The target was a DUF302 domain-containing protein from Burkholderiaceae.

Its sequence: MTSTIVQTNLSVTHVSEIFEIAPDEFCWLFEQQLGKLDHGALELMYQDPAAAEARIAEMEGPHGLMLFDKLDHGVLFALGGEPRVSIRYHIGNPLVAWRMTRHDMRAALYAPLTLLVFSNGDQVTQVEYDLPSSLFSRFGDAVGAVGKVLDEKLRAIFSALANQEAR

The starting minibinder: MEEERSGEGGLSSAERRKARRRRFYEQLIEFYERKLAASKDPEEREEYLEPIEVLRRFMERYQ

Predicted complex (target, then binder):
């Protein structure tokens, strides 16, 4: 007895949005819209869950999403002699993730959210991601509702970035 | 009241975008400069100085 494999086709909504902003400027501005996760708060979770929750809530940033990690795929373009901006972002909120995983652990497959931010010309940045509600809706109504809240948070961030006028 | 029209009004659409970008960064720098002026905490002041330096580099592209 080794393993059992089940394959299932899934339908998701994919989002592609283009901004007339230089890629390095876009990435900097995008990161300013995010909170900054101190992973020490997660380490505290086993010792004092209430204190850990309070610390995470203080780090949420203006839209309730935090930067977990980023991976630079653009560095690989040095192999072709022409560096590019291409960054895979992992953003989320552990408290929001808990609201999903407590109902269905499989939601952890898509939390934190994954986005690709990459150059589409020297003065143009492209953002791509699968729409959270389309990823989470199959885990039931409670998880799907959180997915829709995540859709709204992403829209708030990217609407702010699309609006180049001062506050 | 300024009207923006492609290829008209003495400025191209590219020149208008450049002016908007410069104005945006100028206003954002002013925001951080106000925060810096009000802060006495050295660590907090450094947190405001870094954005100002980055934004000034960006703004130079839109002279």
């Amino acid at each position: 007895m080794t393993s059992t494999i089940v394959q299932t086709n899934l339908s998701v909504t994919h989002v592609s949005e283009i901004f007339e902003i230089a890629p390095d400027e876009f990435c900097w501005l995008f990161e300013q819209q995010l909170g900054k996760l101190d992973h020490g708060a997660l380490e505290l979770m086993y010792q004092d869950p209430a204190a850990a929750e309070a610390r995470i809530a203080e780090m949420e940033g203006p839209h309730g999403l935090m930067l977990f990690d980023k991976l630079d795929h653009g560095v690989l373009f040095a192999l072709g002699g022409e560096p590019r901006v291409s960054i895979r972002y992992h953003i989320g909120n552990p408290l929001v993730a808990w609201r999903m995983t407590r109902h269905d652990m499989r939601a952890a497959l898509y939390a934190p959210l994954t986005l690709l931010v990459f150059s589409n010309g020297d003065q143009v940045t492209q953002v791509e991601y699968d729409l959270p509600s389309s990823l989470f809706s199959r885990f039931g109504d409670a998880v799907g509702a959180v997915g829709k809240v995540l859709d709204e948070k992403l829209r708030a961030i990217f609407s702010a970035l699309a609006n180049q006028e001062a506050r | 009241m300024e009207e923006e029209r492609s290829g008209e009004g003495g400025l191209s659409s590219a020149e208008r975008r450049k002016a908007r970008r410069r104005r945006f960064y100028e206003q954002l720098i002013e925001f951080y400069e106000r925060k810096l002026a009000a802060s006495k905490d050295p660590e907090e002041r450094e947190e405001y100085l870094e954005p100002i330096e980055v934004l000034r580099r960006f703004m130079e592209r839109y002279q």

Every structure and every effect on binding described here was computed, and none was measured.

The first trial, Pro51Lys, gave a predicted gain in affinity. Pro51, in the binder's second helix, had rested against target Trp28. Lysine kept that contact and added a hydrogen bond to target Gln32. Its long hydrocarbon stem and polar tip plausibly suited these two neighbours, and removing a proline may also have helped the helix. This variant became the incumbent, the best design so far and the basis for the next trial.

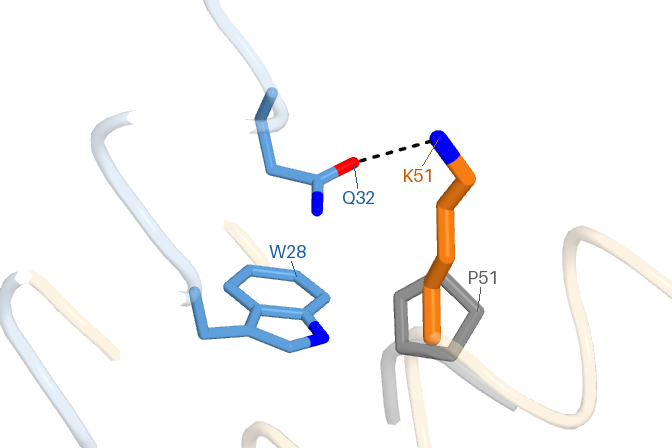
Pro51Lys beside target Trp28 and Gln32, with the old side chain in gray, the new one in orange and target residues in blue. These views use one predicted model apiece and draw its polar contacts as dashes; the description keeps to bonds found in a majority of the models.

With Glu4Asn introduced, predicted affinity held steady. Position 4 lay in a binder loop, where neither the acid nor the neutral amide made lasting contact with the target. The incumbent stayed.

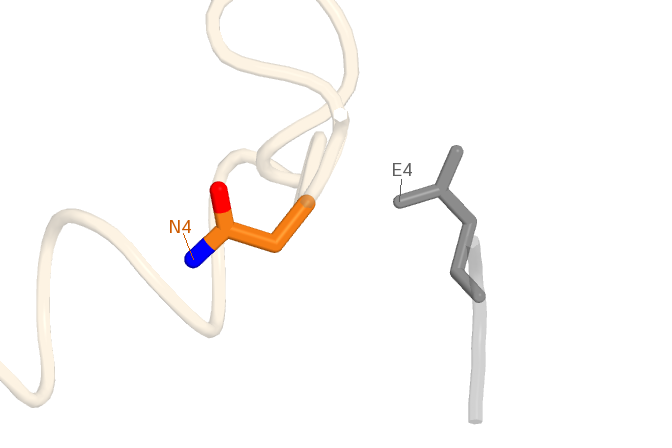
Glu4Asn, with the old binder laid onto the new pose and no target residue near enough to draw.

For Val54Thr/Leu55Val, the computed verdict was an improved binder. Both second-helix positions touched target Trp28 before and after, and binder Tyr32, in the first helix, now joined them. Perhaps the shorter side chain at 55 let the large indole ring settle between the helices, though neither mutation was tried alone. Both were carried forward.

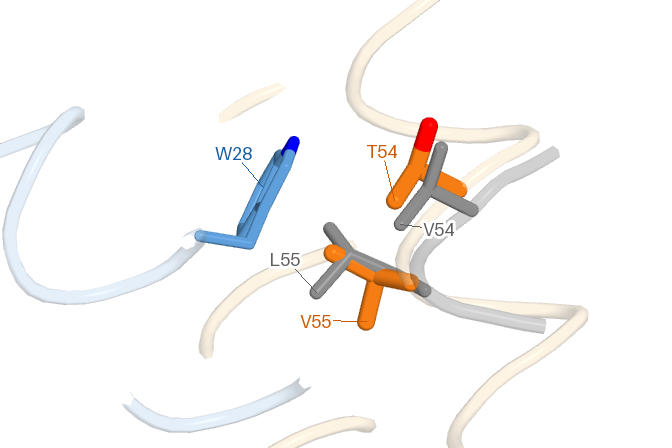
Val54Thr/Leu55Val next to target Trp28.

Arg20Lys/Arg21Trp/Tyr25Lys was judged far worse than the incumbent in predicted binding. All three first-helix residues had been engaged. Binder Arg20 lay against target Arg167 and hydrogen-bonded to its backbone. Binder Arg21 bonded to the backbone of target Glu20 and touched target Ile21. Binder Tyr25 leaned on target Glu25 and Leu29, with a hydrogen bond to the glutamate. The variant could not be placed reliably on the target and was dropped. Disturbing so much hydrogen bonding was a likely cause, but no single mutation could be blamed.

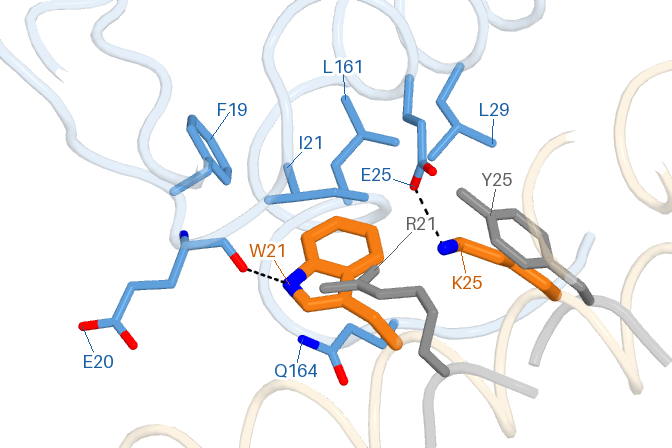
Arg21Trp/Tyr25Lys among target residues including Glu20, Ile21, Glu25, Leu29 and Gln164.

Phe24Val, assessed against the target, showed essentially no change in predicted affinity. This first-helix phenylalanine had reached target Leu29 and Gln164, whereas the smaller valine reached only Gln164. Its contact with Leu29 was apparently dispensable, and the incumbent stood.

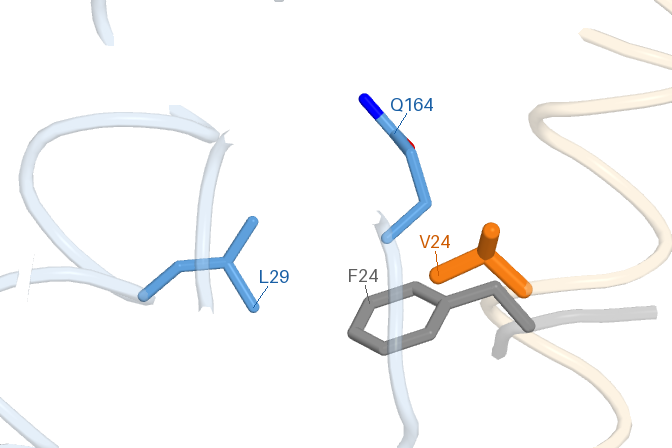
Phe24Val with target Leu29 and Gln164.

With Glu4Asn/Arg17Tyr/Phe24Val in place, modelled affinity rose. Arg17, in the binder's first helix, had only grazed target Glu20. Tyrosine hydrogen-bonded to that residue's backbone and lay against both it and target Gln123. Nearby, binder Arg20 gained a salt bridge to target Glu20, while binder Arg21 lost its bond to the Glu20 backbone. Binder Asn4 still had no lasting contact, and Val24 again touched only target Gln164.

Remember that Glu4Asn and Phe24Val had each been neutral alone. That pointed to the tyrosine, which offers a broad ring as well as a hydroxyl, although a joint effect remained possible. All three mutations entered the incumbent.

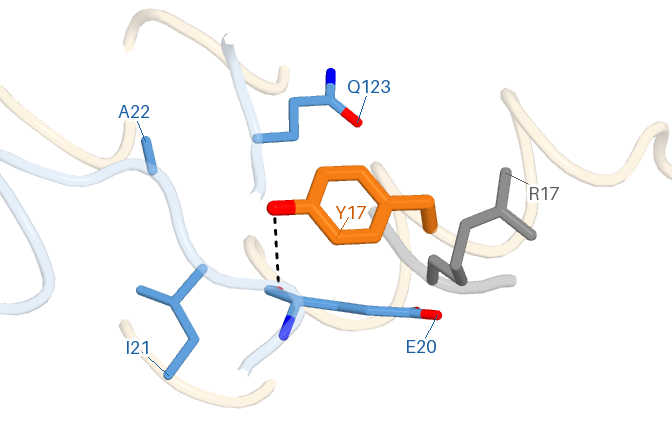
Arg17Tyr near target Glu20, Ile21, Ala22 and Gln123.

The verdict on Met1Ser/Glu33Gln/Gln63Asn was a binder predicted to be equivalent. Positions 1 and 63 were the binder's loop ends, and 33 lay in its first helix. None engaged the target steadily in either form, and none was kept.

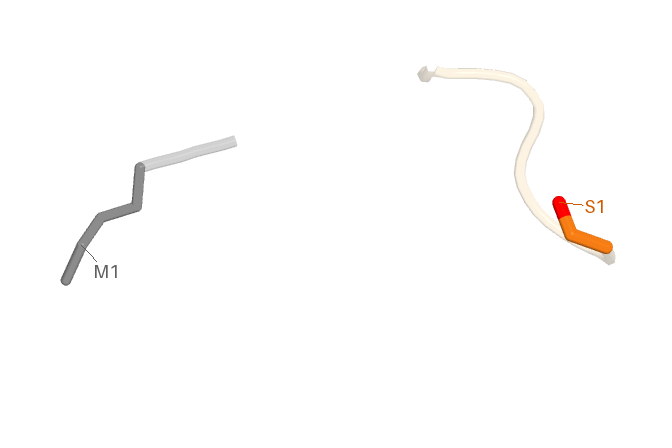
Met1Ser, with the old binder superimposed on the new pose and no target residue within drawing range.

Met1Ser alone was judged level with the incumbent in predicted binding. Neither the greasy methionine nor the small polar serine held on to the target, so again nothing was carried forward.

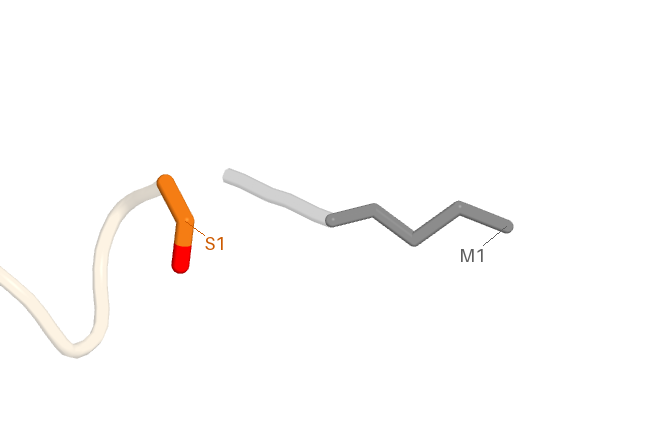
Met1Ser alone, with the old binder overlaid on the new pose and no target residue close enough to show.

Tyr32Phe/Thr54Ile brought a large loss in predicted affinity. Binder Tyr32 and Thr54 had met target Trp28 from different helices, and the variant had no trustworthy bound arrangement. Each mutation removed a hydroxyl, and isoleucine also added bulk, so lost polarity or crowding could have been responsible. The pair was discarded.

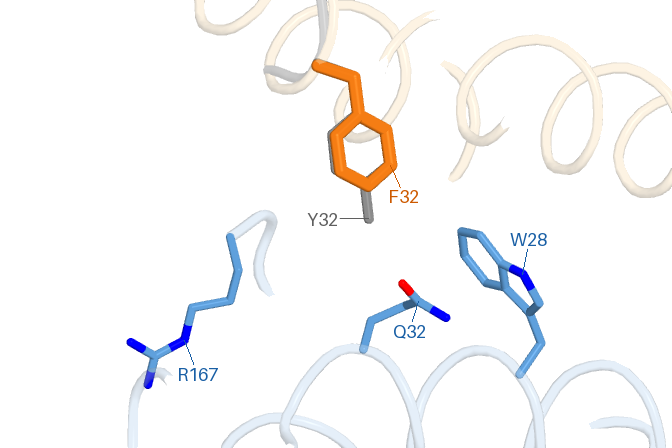
Tyr32Phe laid onto the earlier design's pose, with target Trp28, Gln32 and Arg167.

With Tyr32Lys introduced, expected affinity fell sharply, and no dependable complex emerged. Here a single mutation accounted for the result. A flexible, charged chain was presumably a poor substitute for the aromatic ring that had lain against target Trp28. The binder kept its tyrosine.

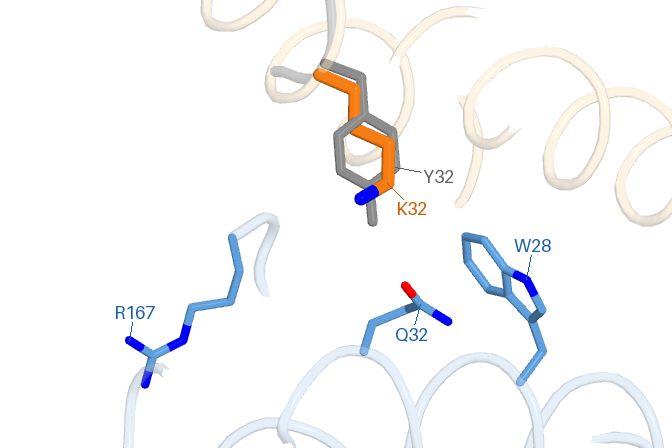
Tyr32Lys overlaid on the earlier pose, beside target Trp28, Gln32 and Arg167.

For Arg61Met, the computed verdict was a severely impaired binder. Arg61, late in the binder's second helix, had formed salt bridges with target Asp24 and Glu25 while lying along the latter. With methionine, the binder's placement became uncertain. Methionine is long but uncharged, which suggested that this acidic patch needed a positive partner. The arginine stayed.

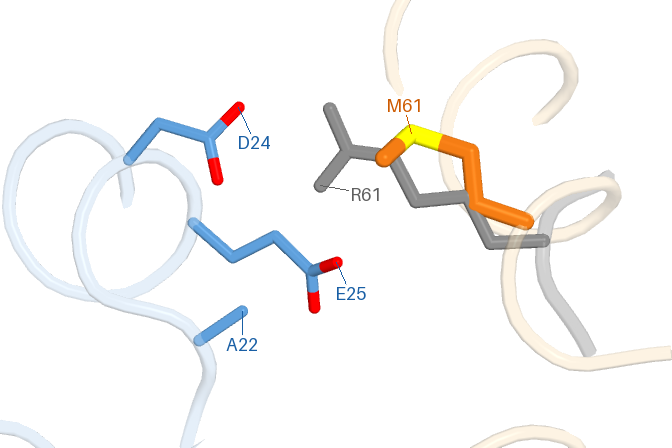
Arg61Met on the earlier pose, with target Ala22, Asp24 and Glu25.

Phe31Trp/Phe58Val was set against the incumbent, and its predicted binding was far worse. Binder Phe31, in the first helix, had contacted target Ala166 and Arg167, and binder Phe58, in the second, had covered target Glu25 and Trp28. No convincing pose remained. Enlarging one ring might have caused crowding, and removing the other might have left a hollow, but the trial could not separate these. Neither mutation was kept.

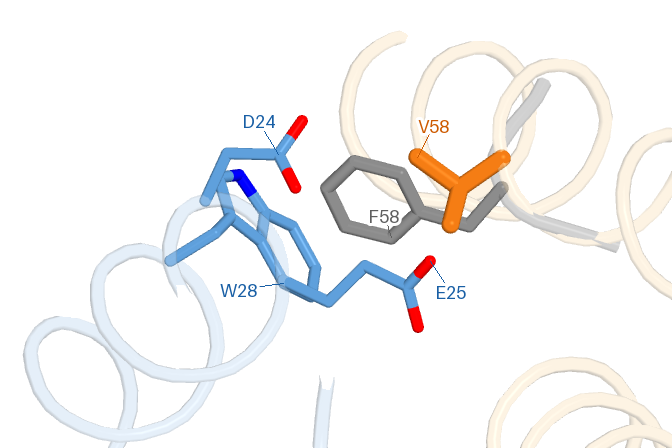
Phe58Val superimposed on the earlier pose, near target Asp24, Glu25 and Trp28.

Gly9Glu produced no real change in computed affinity. It put a negative charge in a binder loop that made no sustained contact with the target before or after, and the incumbent remained.

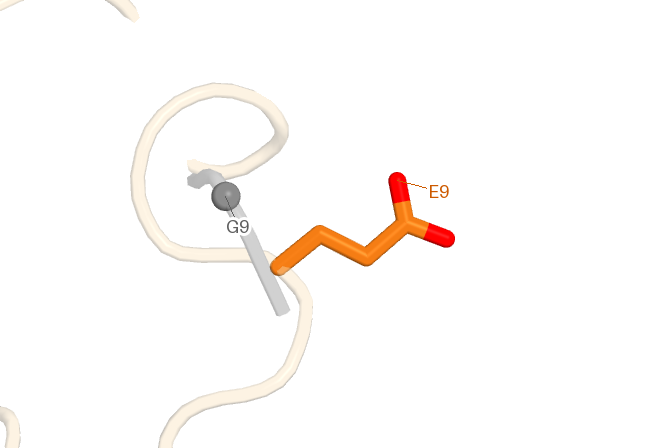
Gly9Glu, with no target residue near enough to draw.

With Met59Lys, predicted affinity stayed about level. Although it sat next to binder Phe58 in the second helix, position 59 had no steady target contact with either side chain. Successive residues in a helix point in different directions, which probably explained the tolerance. The mutation was not adopted.

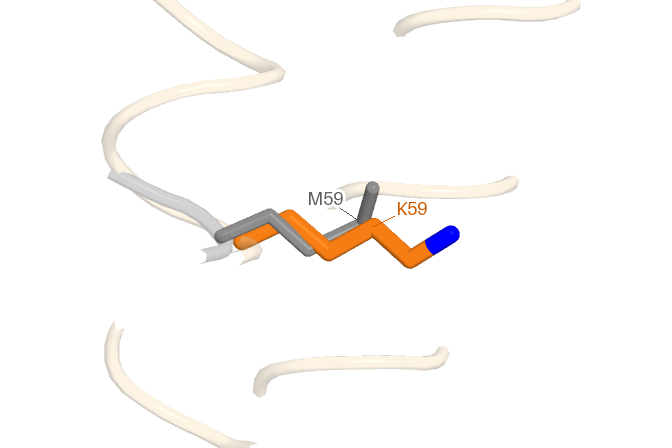
Met59Lys, with no target residue within drawing range.

The verdict on Gln27Ser/Glu46Ala/Val55Leu was a binder predicted to be much weaker, with no reliable placement, and it was set aside. Binder Gln27 and Glu46, in the first and second helices, had made no lasting target contact, while Val55 had touched target Trp28. It was tempting to blame leucine's bulk, yet leucine had sat against that same tryptophan in the starting design. The contacts alone did not explain so large a loss.

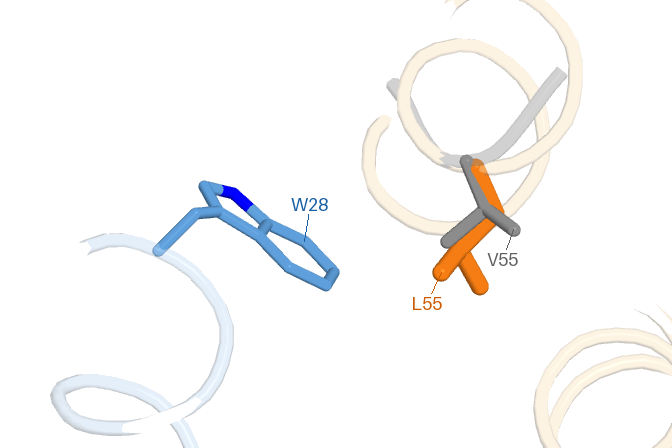
Val55Leu laid onto the earlier pose, beside target Trp28.

Phe58Asn was judged far worse than the incumbent in modelled binding. The binder lost the ring that had covered target Glu25 and Trp28, and no well-defined complex was found. A small polar amide probably could not replace that broad nonpolar surface, a reading consistent with the earlier variant containing Phe58Val. Phenylalanine was retained.

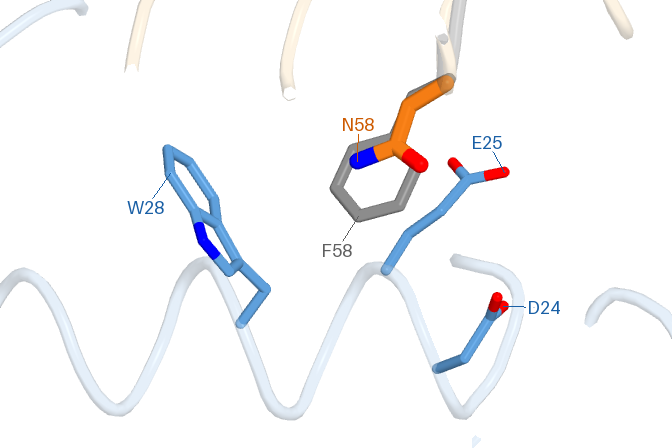
Phe58Asn on the earlier pose, with target Asp24, Glu25 and Trp28.

Ala19Leu/Val24Leu/Val55Ala gave a large predicted loss in affinity. Binder position 19, in the first helix, had no steady contact either way. Leucine at 24 kept target Gln164 and also reached target Leu29, Glu165 and Ala166. Binder Arg21 gained a salt bridge to target Glu25, and binder Phe58 gained contact with target Asp24.

But alanine at 55 only brushed target Trp28, binder Lys51 lost its contact with that ring, and binder Arg20 lost its salt bridge to target Glu20. The loosening around Trp28 may have outweighed the new contacts, though no mutation was isolated. The incumbent stood.

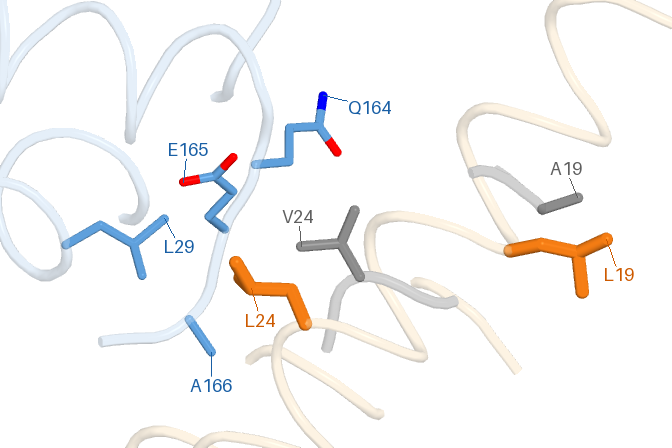
Ala19Leu/Val24Leu with target Leu29, Gln164, Glu165 and Ala166.

The best design overall therefore carried Glu4Asn/Arg17Tyr/Phe24Val/Pro51Lys/Val54Thr/Leu55Val. It was predicted to bind far better than the starting design, and its interface was modelled with confidence.

Its sequence: MEENRSGEGGLSSAERYKARRRRVYEQLIEFYERKLAASKDPEEREEYLEKIETVRRFMERYQ

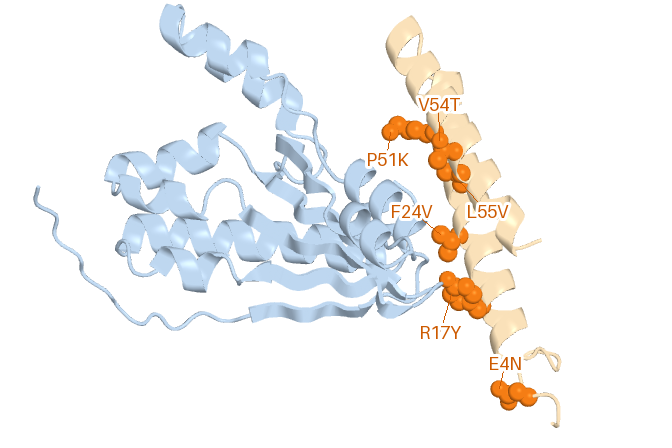
The whole final complex, with the target in pale blue, the binder in pale orange and the side chains that differ from the start as orange spheres.

So what did this target want from a binder? The predictions favored a close fit around target Trp28, with aromatic rings at binder positions 32 and 58, compact threonine and valine at 54 and 55, and a lysine at 51 that also reached target Gln32. At the acidic target residues Asp24 and Glu25, they favored a positive arginine at 61, accompanied by hydrogen bonds to Glu25 from binder Tyr25 and Tyr62.

Along the target loop holding Glu20 and Ile21, the preferred design had tyrosine at 17 and arginines at 20 and 21. Binder Val24, Leu28 and Phe31 supplied nonpolar surface for the target's C-terminal end, with phenylalanine serving about as well at 24. Binder Leu28 and Tyr62 were never varied, so their roles rested on contacts alone.

The predictions argued most clearly against removing the charge at 61 or trading the rings at 32 and 58 for polar, nonaromatic side chains. Less directly, they warned against replacing 20, 21 and 25 together or disturbing the fit at 54 and 55. Trials confined to positions without steady target contact made little predicted difference.